# A Nanobody Meets Phosphoribosyl-ATP Pyrophosphatase

What makes one binder better than another on the same target? Our target is phosphoribosyl-ATP pyrophosphatase from *Alkalilimnicola ehrlichii*, an enzyme of histidine biosynthesis; the chain used here may be one domain of it.

Target sequence: MSEQRDILKALAEVLEERRQADPATSYVAKLHHKGLDAILKKVGEEATEAVVAAKGGDRSQVIYETADLWFHSLIMLSACDAGPDDVLAELERRFGLSGIDEKAARNGQ

The binder is a nanobody, a single antibody domain that usually reaches its target through three loops, CDR1, CDR2 and CDR3.

Starting design: QVQLVESGGGLVQAGGSLRLSCAASGSDLRFFDMGWYRQAPGKQRELVAAILYGGEKNYADSVKGRFTLSRDNAKNTVYLQMNSLKPEDTAVYYCNVIGLSTYWGQGTQVTVSS

Here is the predicted structure of the unmutated complex.
């Protein structure tokens, strides 16, 4: 639904604003202050937690750990001067959801 | 919308201890930077302790070593353990999400008698 895409955009905007906050009182600012390697370490850790949760079979834990992974992935994207819209556009390109990709797929049969 | 309810304040003798609670509904506190603030009469509200996403804790110099933050994710609650209380700690104590919320609750009164 468009409302849930709006949530990702809203979160990304908040995370971008938090980059400039005080690292002593903002986790997001702290990660950016520590640098890219610290952000990447968190992404790897949260990916592992999501895998462990999925192996454990607890639906709510899978959702929680995946949300942690997405959260840190948005921080990583911000550190790379990108956002969730860039990722969504790439997914649309891959699966033929854009008007250009749909037209090319039909005509290339 | 997050709702935060402070509790656990009271009257205590100098040197005593209290544990304050900040219970949340509407959002999962584990994903936020949370702060305890205090406001004494005639003073500005000040941040005294912060527990960040991921668990790092930071304290104002005036309370370092005496106050301890913790978070219970299962209860969606942040605690402030206040030990070795001094009359200067007398204030209304508030919890809030750092940097994301303009909402302040009623707070919980802590009064430390000499």
């Amino acid at each position: 639904m468009s409302e849930q895409r709006d949530i990702l955009k809203a979160l990304a905007e908040v995370l971008e604003e938090r980059r400039q906050a005080d690292p002593a009182t903002s986790y997001v600012a702290k990660l950016h202050h520590k640098g890219l390697d610290a952000i990447l370490k968190k992404v790897g850790e949260e990916a592992t937690e999501a895998v462990v949760a999925a192996k454990g079979g607890d639906r709510s834990q899978v959702i929680y750990e995946t949300a942690d992974l997405w959260f840190h992935s948005l921080i990583m994207l911000s550190a790379c001067d990108a956002g969730p819209d860039d990722v969504l556009a790439e997914l649309e390109r891959r699966f033929g959801l854009s008007g250009i990709d749909e037209k090319a797929a039909r005509n290339g049969q | 919308q997050v709702q935060l309810v402070e509790s656990g304040g009271g009257l205590v003798q100098a040197g005593g201890s209290l544990r304050l609670s900040c219970a949340a509904s509407g959002s999962d506190l584990r994903f936020f930077d949370m702060g305890w603030y205090r406001q004494a009469p005639g003073k500005q509200r000040e941040l005294v302790a912060a527990i960040l996403y991921g668990g790092e804790k930071n304290y104002a110099d005036s309370v370092k070593g005496r106050f301890t933050l913790s978070r219970d994710n299962a209860k969606n609650t942040v605690y402030l353990q206040m030990n070795s209380l001094k009359p200067e700690d007398t204030a209304v104590y508030y919890c809030n999400v750092i940097g994301l919320s303009t909402y302040w609750g009623q707070g919980t009164q802590v009064t430390v008698s000499s």

Residues are counted straight along each chain as shown, not by an antibody numbering scheme.

How does this starting design sit on the enzyme? The model gives no trustworthy answer. It finds no placement it can stand behind, so we cannot say which binder residue touches which part of the target. Keep one caution in mind throughout: the structures and the effects of mutations are all calculated from the modelled interface, and nothing here has been measured at the bench.

Each mutant below changes the current lead, the best design so far. If it is predicted to be better, it becomes the lead; otherwise the lead stays as it was.

## 1. Positions 30, 31 and 52

What happens if we change two loops at once? This mutant carries arginine 30 to glycine and phenylalanine 31 to asparagine in CDR1, with leucine 52 to arginine in CDR2. Since the starting design has no dependable placement, the old residues have no contacts we can name.

The mutant is predicted to be deleterious, so the starting design remains the current lead. The new residues cannot be placed reliably either. Contacts therefore explain nothing here, and the three mutations cannot be told apart.

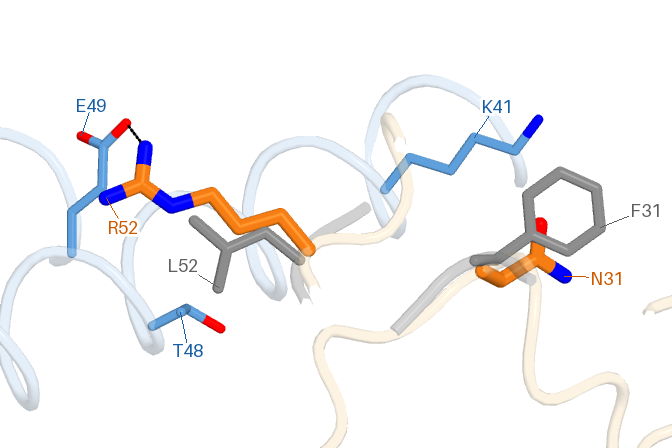
Leucine 52 to arginine and phenylalanine 31 to asparagine, with the old binder laid onto the new pose: old side chains gray, new ones orange, and the target's Lys41, Thr48 and Glu49 blue. Here and below, any dashes link polar atoms that lie close in one sampled model; the text follows the consensus of the predictions, so the two can differ.

## 2. Positions 98 and 99

Can CDR3 give the binder a foothold? Isoleucine 98 to tyrosine adds an aromatic ring with a polar hydroxyl, and glycine 99 to aspartate adds a negative charge. The old pair, like the rest of the starting design, has no contacts we can trust.

This mutant comes out ahead in the prediction and becomes the current lead. It also has a pose that can be read. Tyr98 hydrogen-bonds to the target's Arg18 and lies against it, while Asp99 makes no lasting contact. Tyr98 may be the more useful of the two, but they arrive together and no variant here separates them.

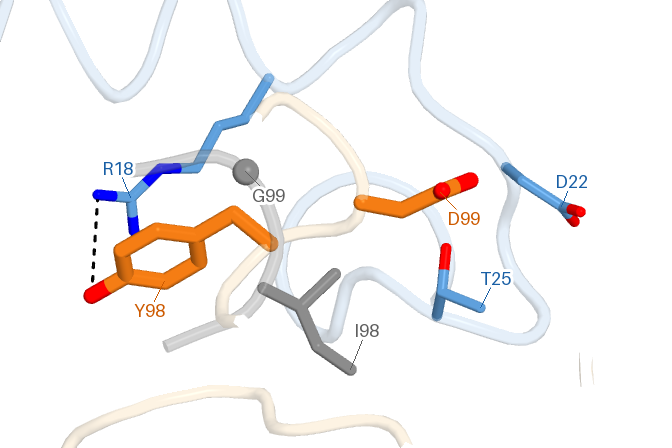
Isoleucine 98 to tyrosine and glycine 99 to aspartate, drawn with the target's Arg18, Asp22 and Thr25.

## 3. Positions 52 and 58

Now that we can see an interface, what does CDR2 do in it? Leu52 rests on the target's Thr25, Tyr27 and Lys30, and the side chain of Asn58 hydrogen-bonds to the backbone of the target's Ala24. The mutant has leucine 52 to lysine and asparagine 58 to tyrosine.

It is predicted to be strongly deleterious, and the current lead stands. The reliable pose is gone, so there are no new contacts to read. One plausible reason is that lysine brings a positive charge towards the target's Lys30, though the tyrosine could be equally to blame.

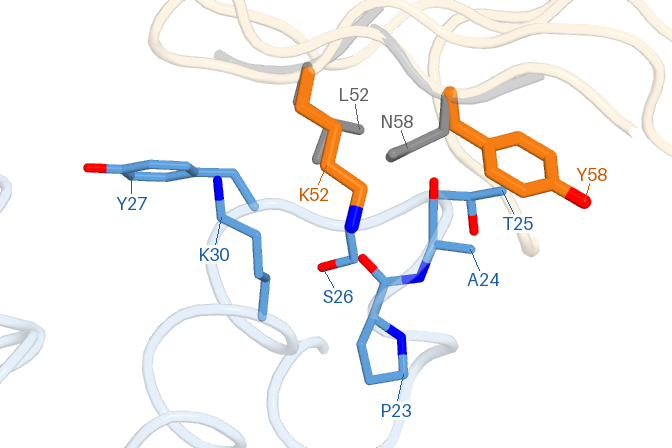
Leucine 52 to lysine and asparagine 58 to tyrosine, laid onto the earlier design's pose, with the target's Pro23, Ala24, Thr25, Ser26, Tyr27 and Lys30.

## 4. Position 33

Does a small acid in CDR1 matter? Asp33 sits against the target's Thr25, Ser26 and Tyr27, and its side chain hydrogen-bonds to the backbone of Tyr27. Aspartate 33 to isoleucine is the only mutation here.

The modelled interaction gets much weaker, and the mutant is set aside. No dependable placement survives. With a single mutation, the loss can be pinned on this position: isoleucine has a purely hydrocarbon side chain, which cannot replace that hydrogen bond, and this is the likely reason.

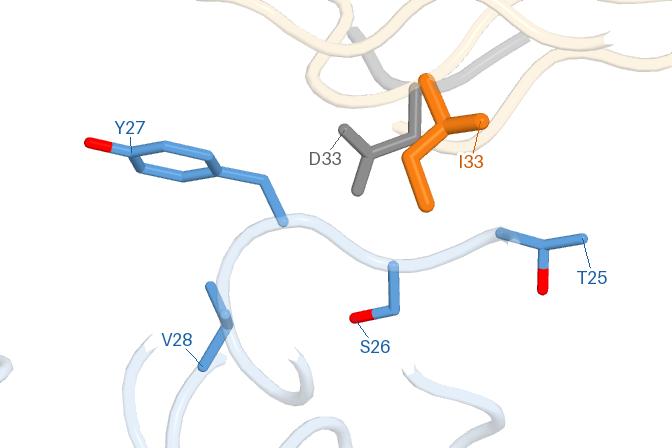
Aspartate 33 to isoleucine, laid onto the earlier design's pose, with the target's Thr25, Ser26, Tyr27 and Val28.

## 5. Positions 33, 53 and 98

What if all three loops change together? Aspartate 33 to leucine touches the residue we have just met. Tyrosine 53 to leucine replaces a ring that packs against the target's Tyr27 and His72 and hydrogen-bonds to its Asp68. Tyrosine 98 to tryptophan replaces the ring resting on, and hydrogen-bonded to, the target's Arg18.

The mutant falls far behind in the prediction, and the current lead is kept. The model no longer settles on a pose. Leucine cannot make the polar contacts of Asp33 or Tyr53, which may account for part of the loss, but the share owed to each mutation stays unknown.

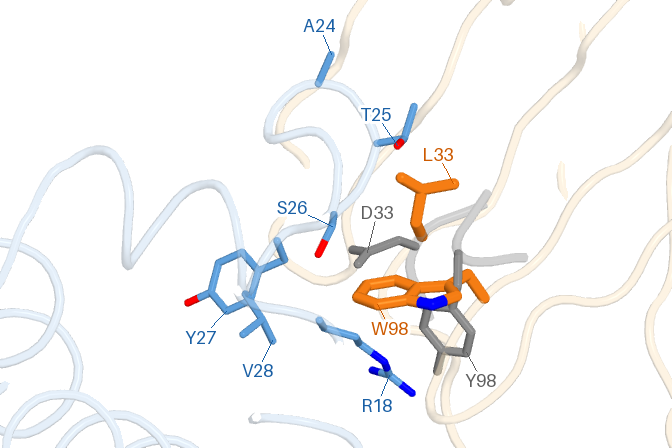
Tyrosine 98 to tryptophan and aspartate 33 to leucine, laid onto the earlier design's pose, with the target's Arg18, Ala24, Thr25, Ser26, Tyr27 and Val28.

## 6. Positions 31, 52 and 56

Would larger rings in CDR2 cover more of the enzyme? The mutant has leucine 52 to tyrosine and glutamate 56 to tryptophan, plus phenylalanine 31 to methionine in CDR1. In the current lead, Phe31 packs on the target's Tyr64, Leu52 on Thr25, Tyr27 and Lys30, and Glu56 forms a salt bridge with Lys30.

The prediction is strongly deleterious, so nothing is carried forward. The confident pose disappears again. Tryptophan has no charge with which to answer Lys30, a likely cost, yet the three mutations cannot be separated.

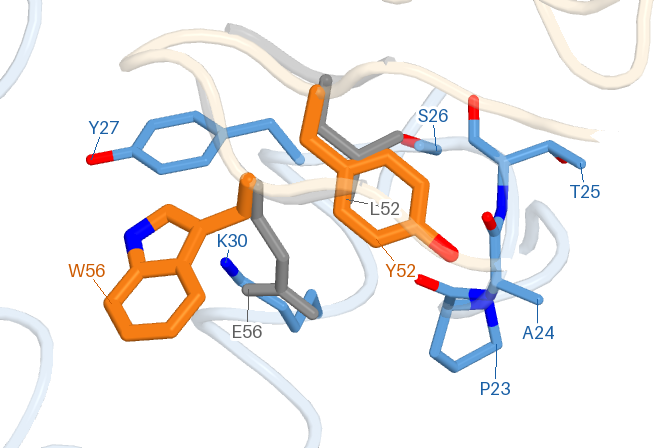
Leucine 52 to tyrosine and glutamate 56 to tryptophan, laid onto the earlier design's pose, with the target's Pro23, Ala24, Thr25, Ser26, Tyr27 and Lys30.

## 7. Position 31

What does one of those mutations do alone? Here phenylalanine 31 to methionine stands by itself, replacing the ring that packs on the target's Tyr64.

The mutant comes out behind, by a plain margin rather than a large one, and the current lead does not change. Met31 makes no lasting contact with the target. Methionine is greasy but not aromatic, so losing the ring-to-ring contact with Tyr64 is the likely reason.

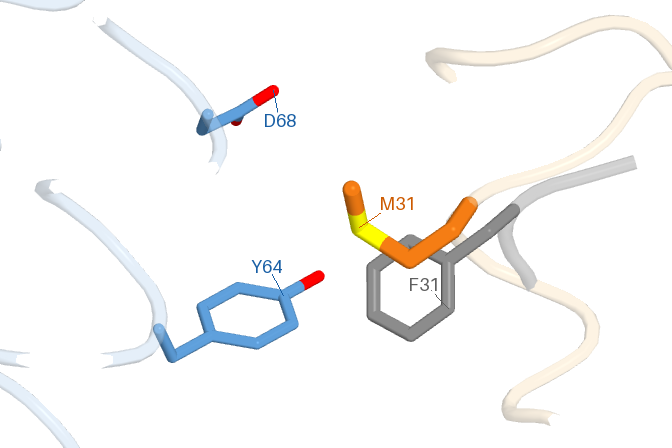
Phenylalanine 31 to methionine, beside the target's Tyr64 and Asp68.

## 8. Positions 31, 33 and 58

If rings suit this surface, why not add more? This mutant combines phenylalanine 31 to tyrosine, aspartate 33 to tyrosine and asparagine 58 to phenylalanine. The old residues pack on Tyr64, hydrogen-bond to the backbone of Tyr27, and hydrogen-bond to the backbone of Ala24, all on the target.

It is predicted to be highly deleterious, and the lead remains in place. No pose can be trusted. Swapping the small Asp33 for a bulky, uncharged ring is a reasonable suspect, given how badly isoleucine does there alone, but the other two mutations may contribute.

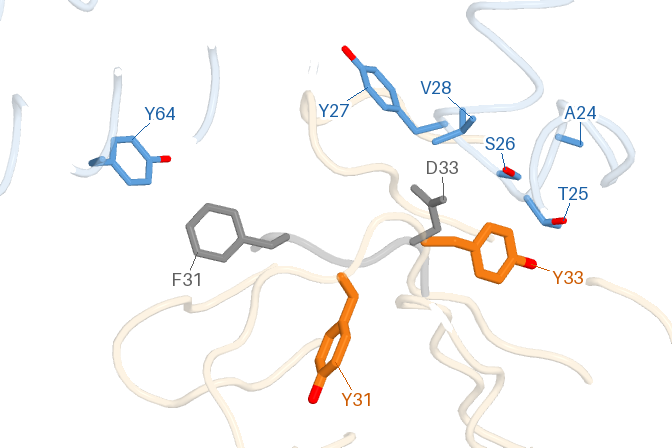
Aspartate 33 to tyrosine and phenylalanine 31 to tyrosine, laid onto the earlier design's pose, with the target's Ala24, Thr25, Ser26, Tyr27, Val28 and Tyr64.

## 9. Position 98

Is the ring at 98 really the best partner for Arg18? Tyr98 both packs on that target residue and hydrogen-bonds to it. Tyrosine 98 to glutamine gives up the aromatic surface for a flexible, polar side chain.

The modelled interaction gets much stronger, and the mutant becomes the current lead. Gln98 now bonds to Arg18 through its own backbone, which leaves its side chain to hydrogen-bond to the backbone of the target's Thr25. Reaching two target residues with polar contacts is the likely gain.

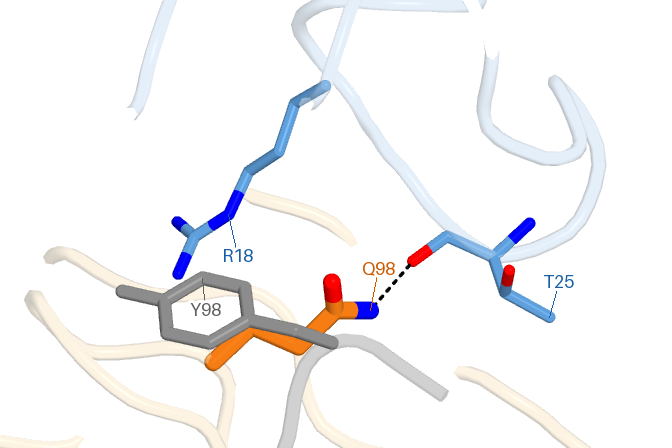
Tyrosine 98 to glutamine, with the target's Arg18 and Thr25.

## 10. Position 53

Can a charge do the work of a ring? Tyr53 packs against the target's Tyr27 and His72 and hydrogen-bonds to Asp68. Tyrosine 53 to arginine places a positive charge near that acid.

The mutation is predicted to be neutral, so the current lead keeps its tyrosine. Arg53 forms a salt bridge with Asp68 and packs on Tyr27 and Phe71, but no longer on His72. The new charge pairing probably offsets what the ring gave.

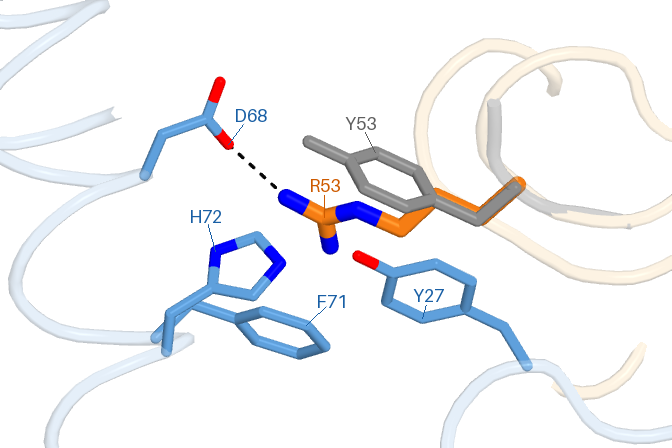
Tyrosine 53 to arginine, with the target's Tyr27, Asp68, Phe71 and His72.

## 11. Positions 32, 34 and 99

Can residues that hardly meet the target still matter? Phenylalanine 32 to leucine and methionine 34 to serine change two CDR1 positions with no lasting target contact. Aspartate 99 to alanine changes a CDR3 residue whose backbone hydrogen-bonds to the target's Arg18.

The mutant is predicted to be beneficial and takes over as the current lead, with all three mutations. Yet the contacts listed at these positions stay the same: 32 and 34 still make none that last, and Ala99 keeps the backbone bond to Arg18. The contacts do not explain the gain, nor can we say which mutation brings it.

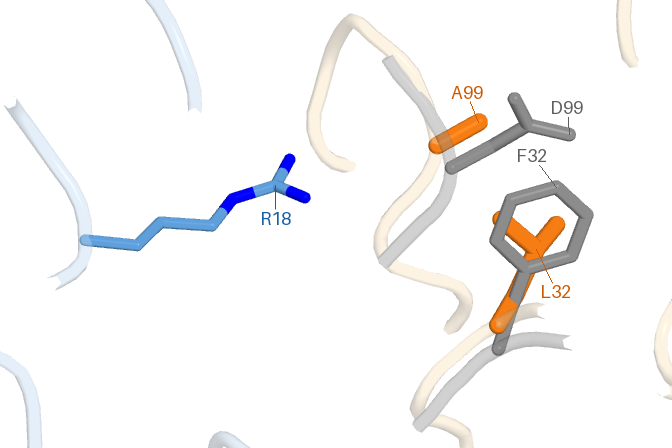
Aspartate 99 to alanine and phenylalanine 32 to leucine, near the target's Arg18.

## 12. Positions 53, 58 and 98

How much do the hydrogen bonds count? The mutant has tyrosine 53 to tryptophan, asparagine 58 to isoleucine and glutamine 98 to glycine. In the current lead, these side chains bond to Asp68, to the backbone of Ala24 and to the backbone of Thr25; Tyr53 also packs on Tyr27, Phe71 and His72.

The prediction is strongly deleterious, and the lead is unchanged. Trp53 keeps the packing but not the bond to Asp68, Ile58 only grazes Ala24, and Gly98 keeps just its backbone bond to Arg18. Elsewhere, the binder's Ala50 loses Thr25 and its Leu100 loses Ala10. Losing three side-chain hydrogen bonds together is the likely cause, with no way to rank them.

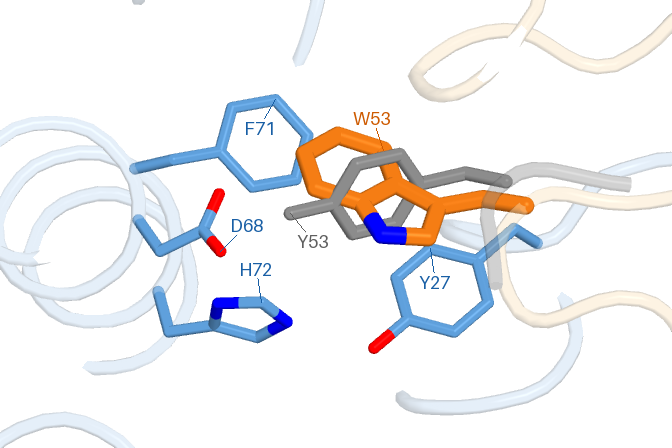
Tyrosine 53 to tryptophan, with the target's Tyr27, Asp68, Phe71 and His72.

## 13. Position 52

Would a polar ring serve better than a greasy chain? Leu52 packs on the target's Thr25, Ser26, Tyr27 and Lys30. Leucine 52 to histidine is tried alone.

The mutant comes out behind in the prediction, so leucine stays in the current lead. This is surprising, because His52 seems to make more contacts: it packs on the same four residues and on Ala24, and its side chain hydrogen-bonds to the backbone of Pro23 and Ala24. The contact list does not explain the loss. Perhaps burying a polar ring costs more than the new bonds return.

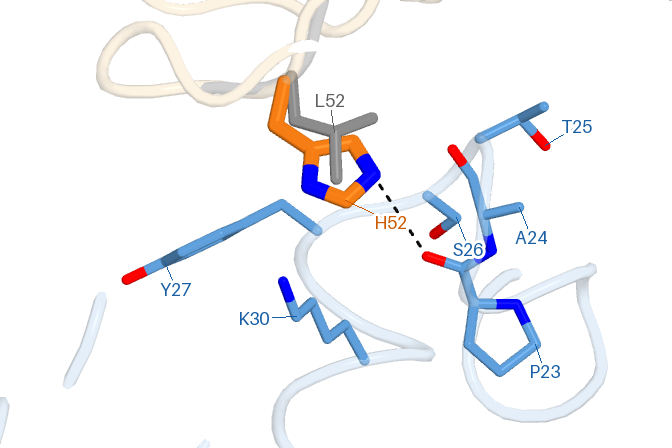
Leucine 52 to histidine, with the target's Pro23, Ala24, Thr25, Ser26, Tyr27 and Lys30.

## 14. Position 33

Does the improved lead tolerate a greasy residue at 33? Asp33 still packs on the target's Ser26 and Tyr27, with its side chain bonded to the backbone of Tyr27. Aspartate 33 to leucine is now the only mutation.

It is predicted to be severely deleterious, and aspartate is retained. The model loses its reliable pose, much as it does with isoleucine. Leucine also lacks any polar group to bond with the backbone of Tyr27, the probable reason for both results.

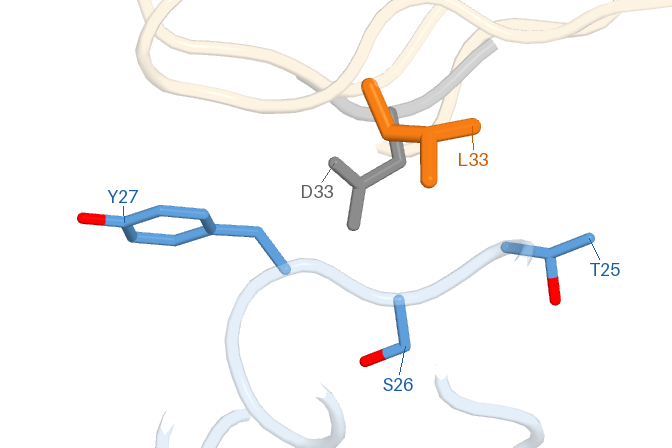
Aspartate 33 to leucine, with the target's Thr25, Ser26 and Tyr27.

## 15. Positions 53 and 101

What does a second arginine add? Tyrosine 53 to arginine returns, joined by serine 101 to arginine in CDR3. Tyr53 packs on the target's Tyr27, Phe71 and His72 and bonds to Asp68; Ser101 only brushes Arg18.

The pair makes no real difference in the prediction, and the current lead is kept. Arg53 again exchanges the His72 contact and the hydrogen bond for a salt bridge with Asp68. Arg101 touches Arg18 as lightly as serine does; two positive charges have little reason to attract each other.

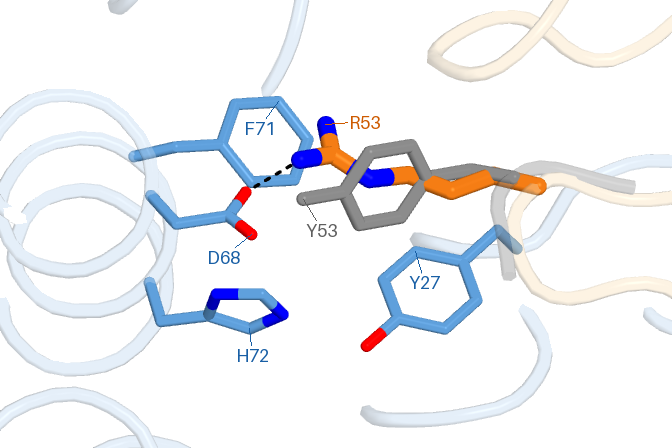
Tyrosine 53 to arginine, with the target's Tyr27, Asp68, Phe71 and His72.

## 16. Positions 31, 58 and 101

Can smaller or more acidic side chains hold the same ground? The mutant has phenylalanine 31 to valine, asparagine 58 to aspartate and serine 101 to glycine. The old residues pack on Tyr64, bond to the backbone of Ala24, and lightly touch Arg18.

It is predicted to be deleterious, so none of the three is adopted. Val31 still packs on Tyr64, and the binder's Arg30 now joins it there. Gly101 behaves like serine, but Asp58 merely skims Ala24. That missing hydrogen bond may be the main cost, although the smaller side chain at 31 cannot be cleared.

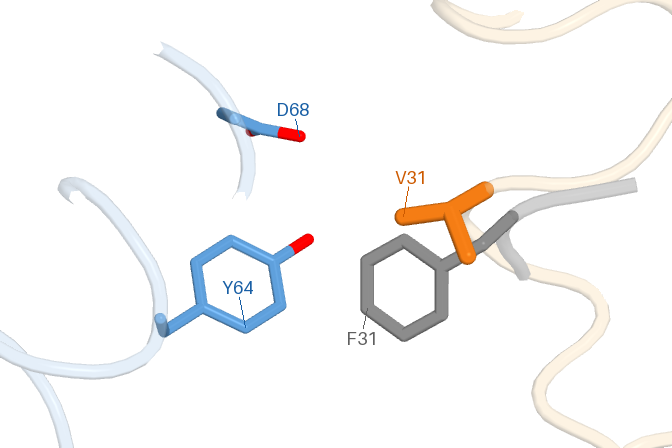
Phenylalanine 31 to valine, with the target's Tyr64 and Asp68.

## 17. Positions 52, 53 and 100

What if three well-packed side chains are trimmed? Leucine 52 to serine, tyrosine 53 to glutamine and leucine 100 to valine alter residues that pack, respectively, on Thr25 to Lys30, on Tyr27, Phe71 and His72, and on Ile7, Ala10 and Leu11 of the target.

The modelled interaction gets much weaker, and the current lead survives. Ser52 barely meets Tyr27. Gln53 packs on Tyr27 and Phe71 but loses His72 and the bond to Asp68. Val100 has only slight contacts with Ile7, Ala10, Val14 and Arg18. Less greasy surface is the likely common cause, though not one we can divide among the three.

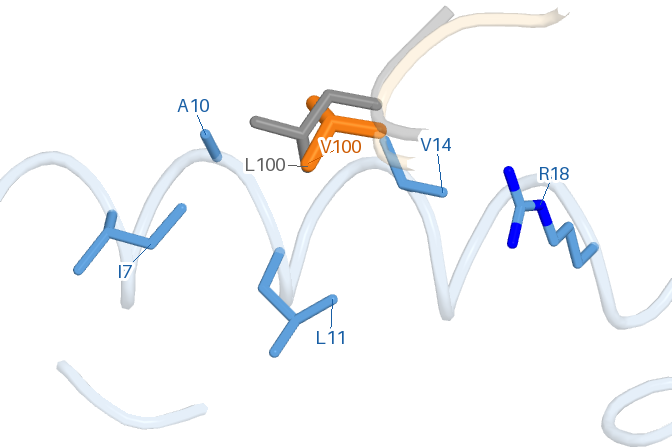
Leucine 100 to valine, with the target's Ile7, Ala10, Leu11, Val14 and Arg18.

## 18. Positions 99 and 101

If a residue works through its backbone, does its side chain matter? Alanine 99 to glycine removes a methyl group from a residue whose backbone bonds to the target's Arg18. Serine 101 to arginine enlarges one that only touches Arg18 in passing.

The mutant is predicted to be neutral, and the current lead is left as it is. Gly99 keeps the backbone bond, and Arg101 adds no firm contact. A bond made by the backbone needs little from the side chain, which fits the result.

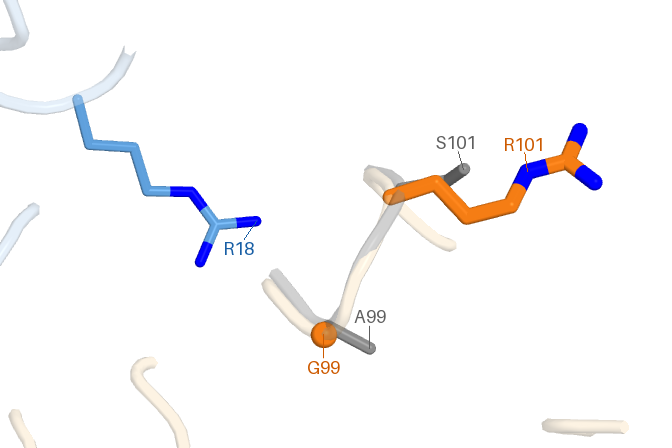
Alanine 99 to glycine and serine 101 to arginine, with the target's Arg18.

## What this target wants from a binder

The best design is the lead set by the mutant with leucine 32, serine 34 and alanine 99, which also carries glutamine 98. It is predicted to be far better than the starting design, and its modelled interface is a confident one.

Final design: QVQLVESGGGLVQAGGSLRLSCAASGSDLRFLDSGWYRQAPGKQRELVAAILYGGEKNYADSVKGRFTLSRDNAKNTVYLQMNSLKPEDTAVYYCNVQALSTYWGQGTQVTVSS

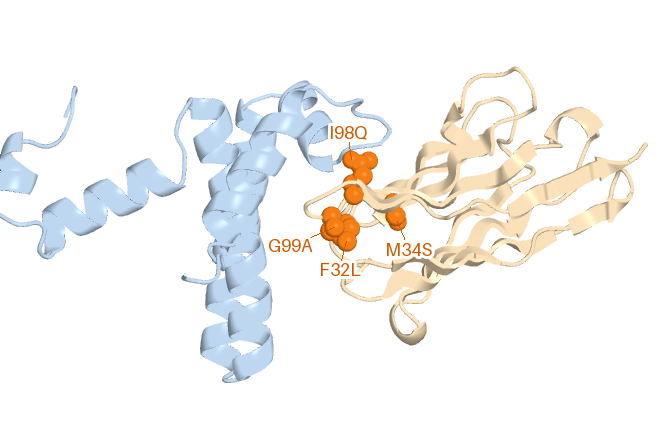
The whole final complex, with the target pale blue, the binder pale orange, and the side chains that differ from the start as orange spheres.

So what do the predictions favor? First, a small acid at 33, whose side chain can bond to the backbone of the target's Tyr27. Isoleucine and leucine each fail badly there alone, so greasy replacements are best avoided.

Next comes a greasy leucine at 52, over Thr25, Ser26, Tyr27 and Lys30. Histidine is worse alone; arginine, lysine, tyrosine and serine appear only in losing combinations. Position 53 is more forgiving: tyrosine or arginine can engage Asp68 while packing beside it, whereas leucine, tryptophan and glutamine all sit in groups that lose.

At 31, an aromatic phenylalanine suits Tyr64, and methionine alone is worse. At 98, glutamine clearly beats tyrosine, linking Arg18 and the backbone of Thr25. At 99 the backbone does the work, and alanine and glycine look interchangeable.

Other advice is more tentative, because those mutations never appear alone. Keep asparagine at 58 for the backbone of Ala24, glutamate at 56 to pair with Lys30, and leucine at 100 to cover Ile7, Ala10 and Leu11. Position 101 seems to tolerate arginine but gains nothing from it.

Overall, the predictions favor a binder that matches greasy surface with greasy side chains, answers Lys30 and Asp68 with suitable partners, and meets the exposed backbone from Ala24 to Tyr27 with small polar groups. They warn against filling those polar positions with bulk.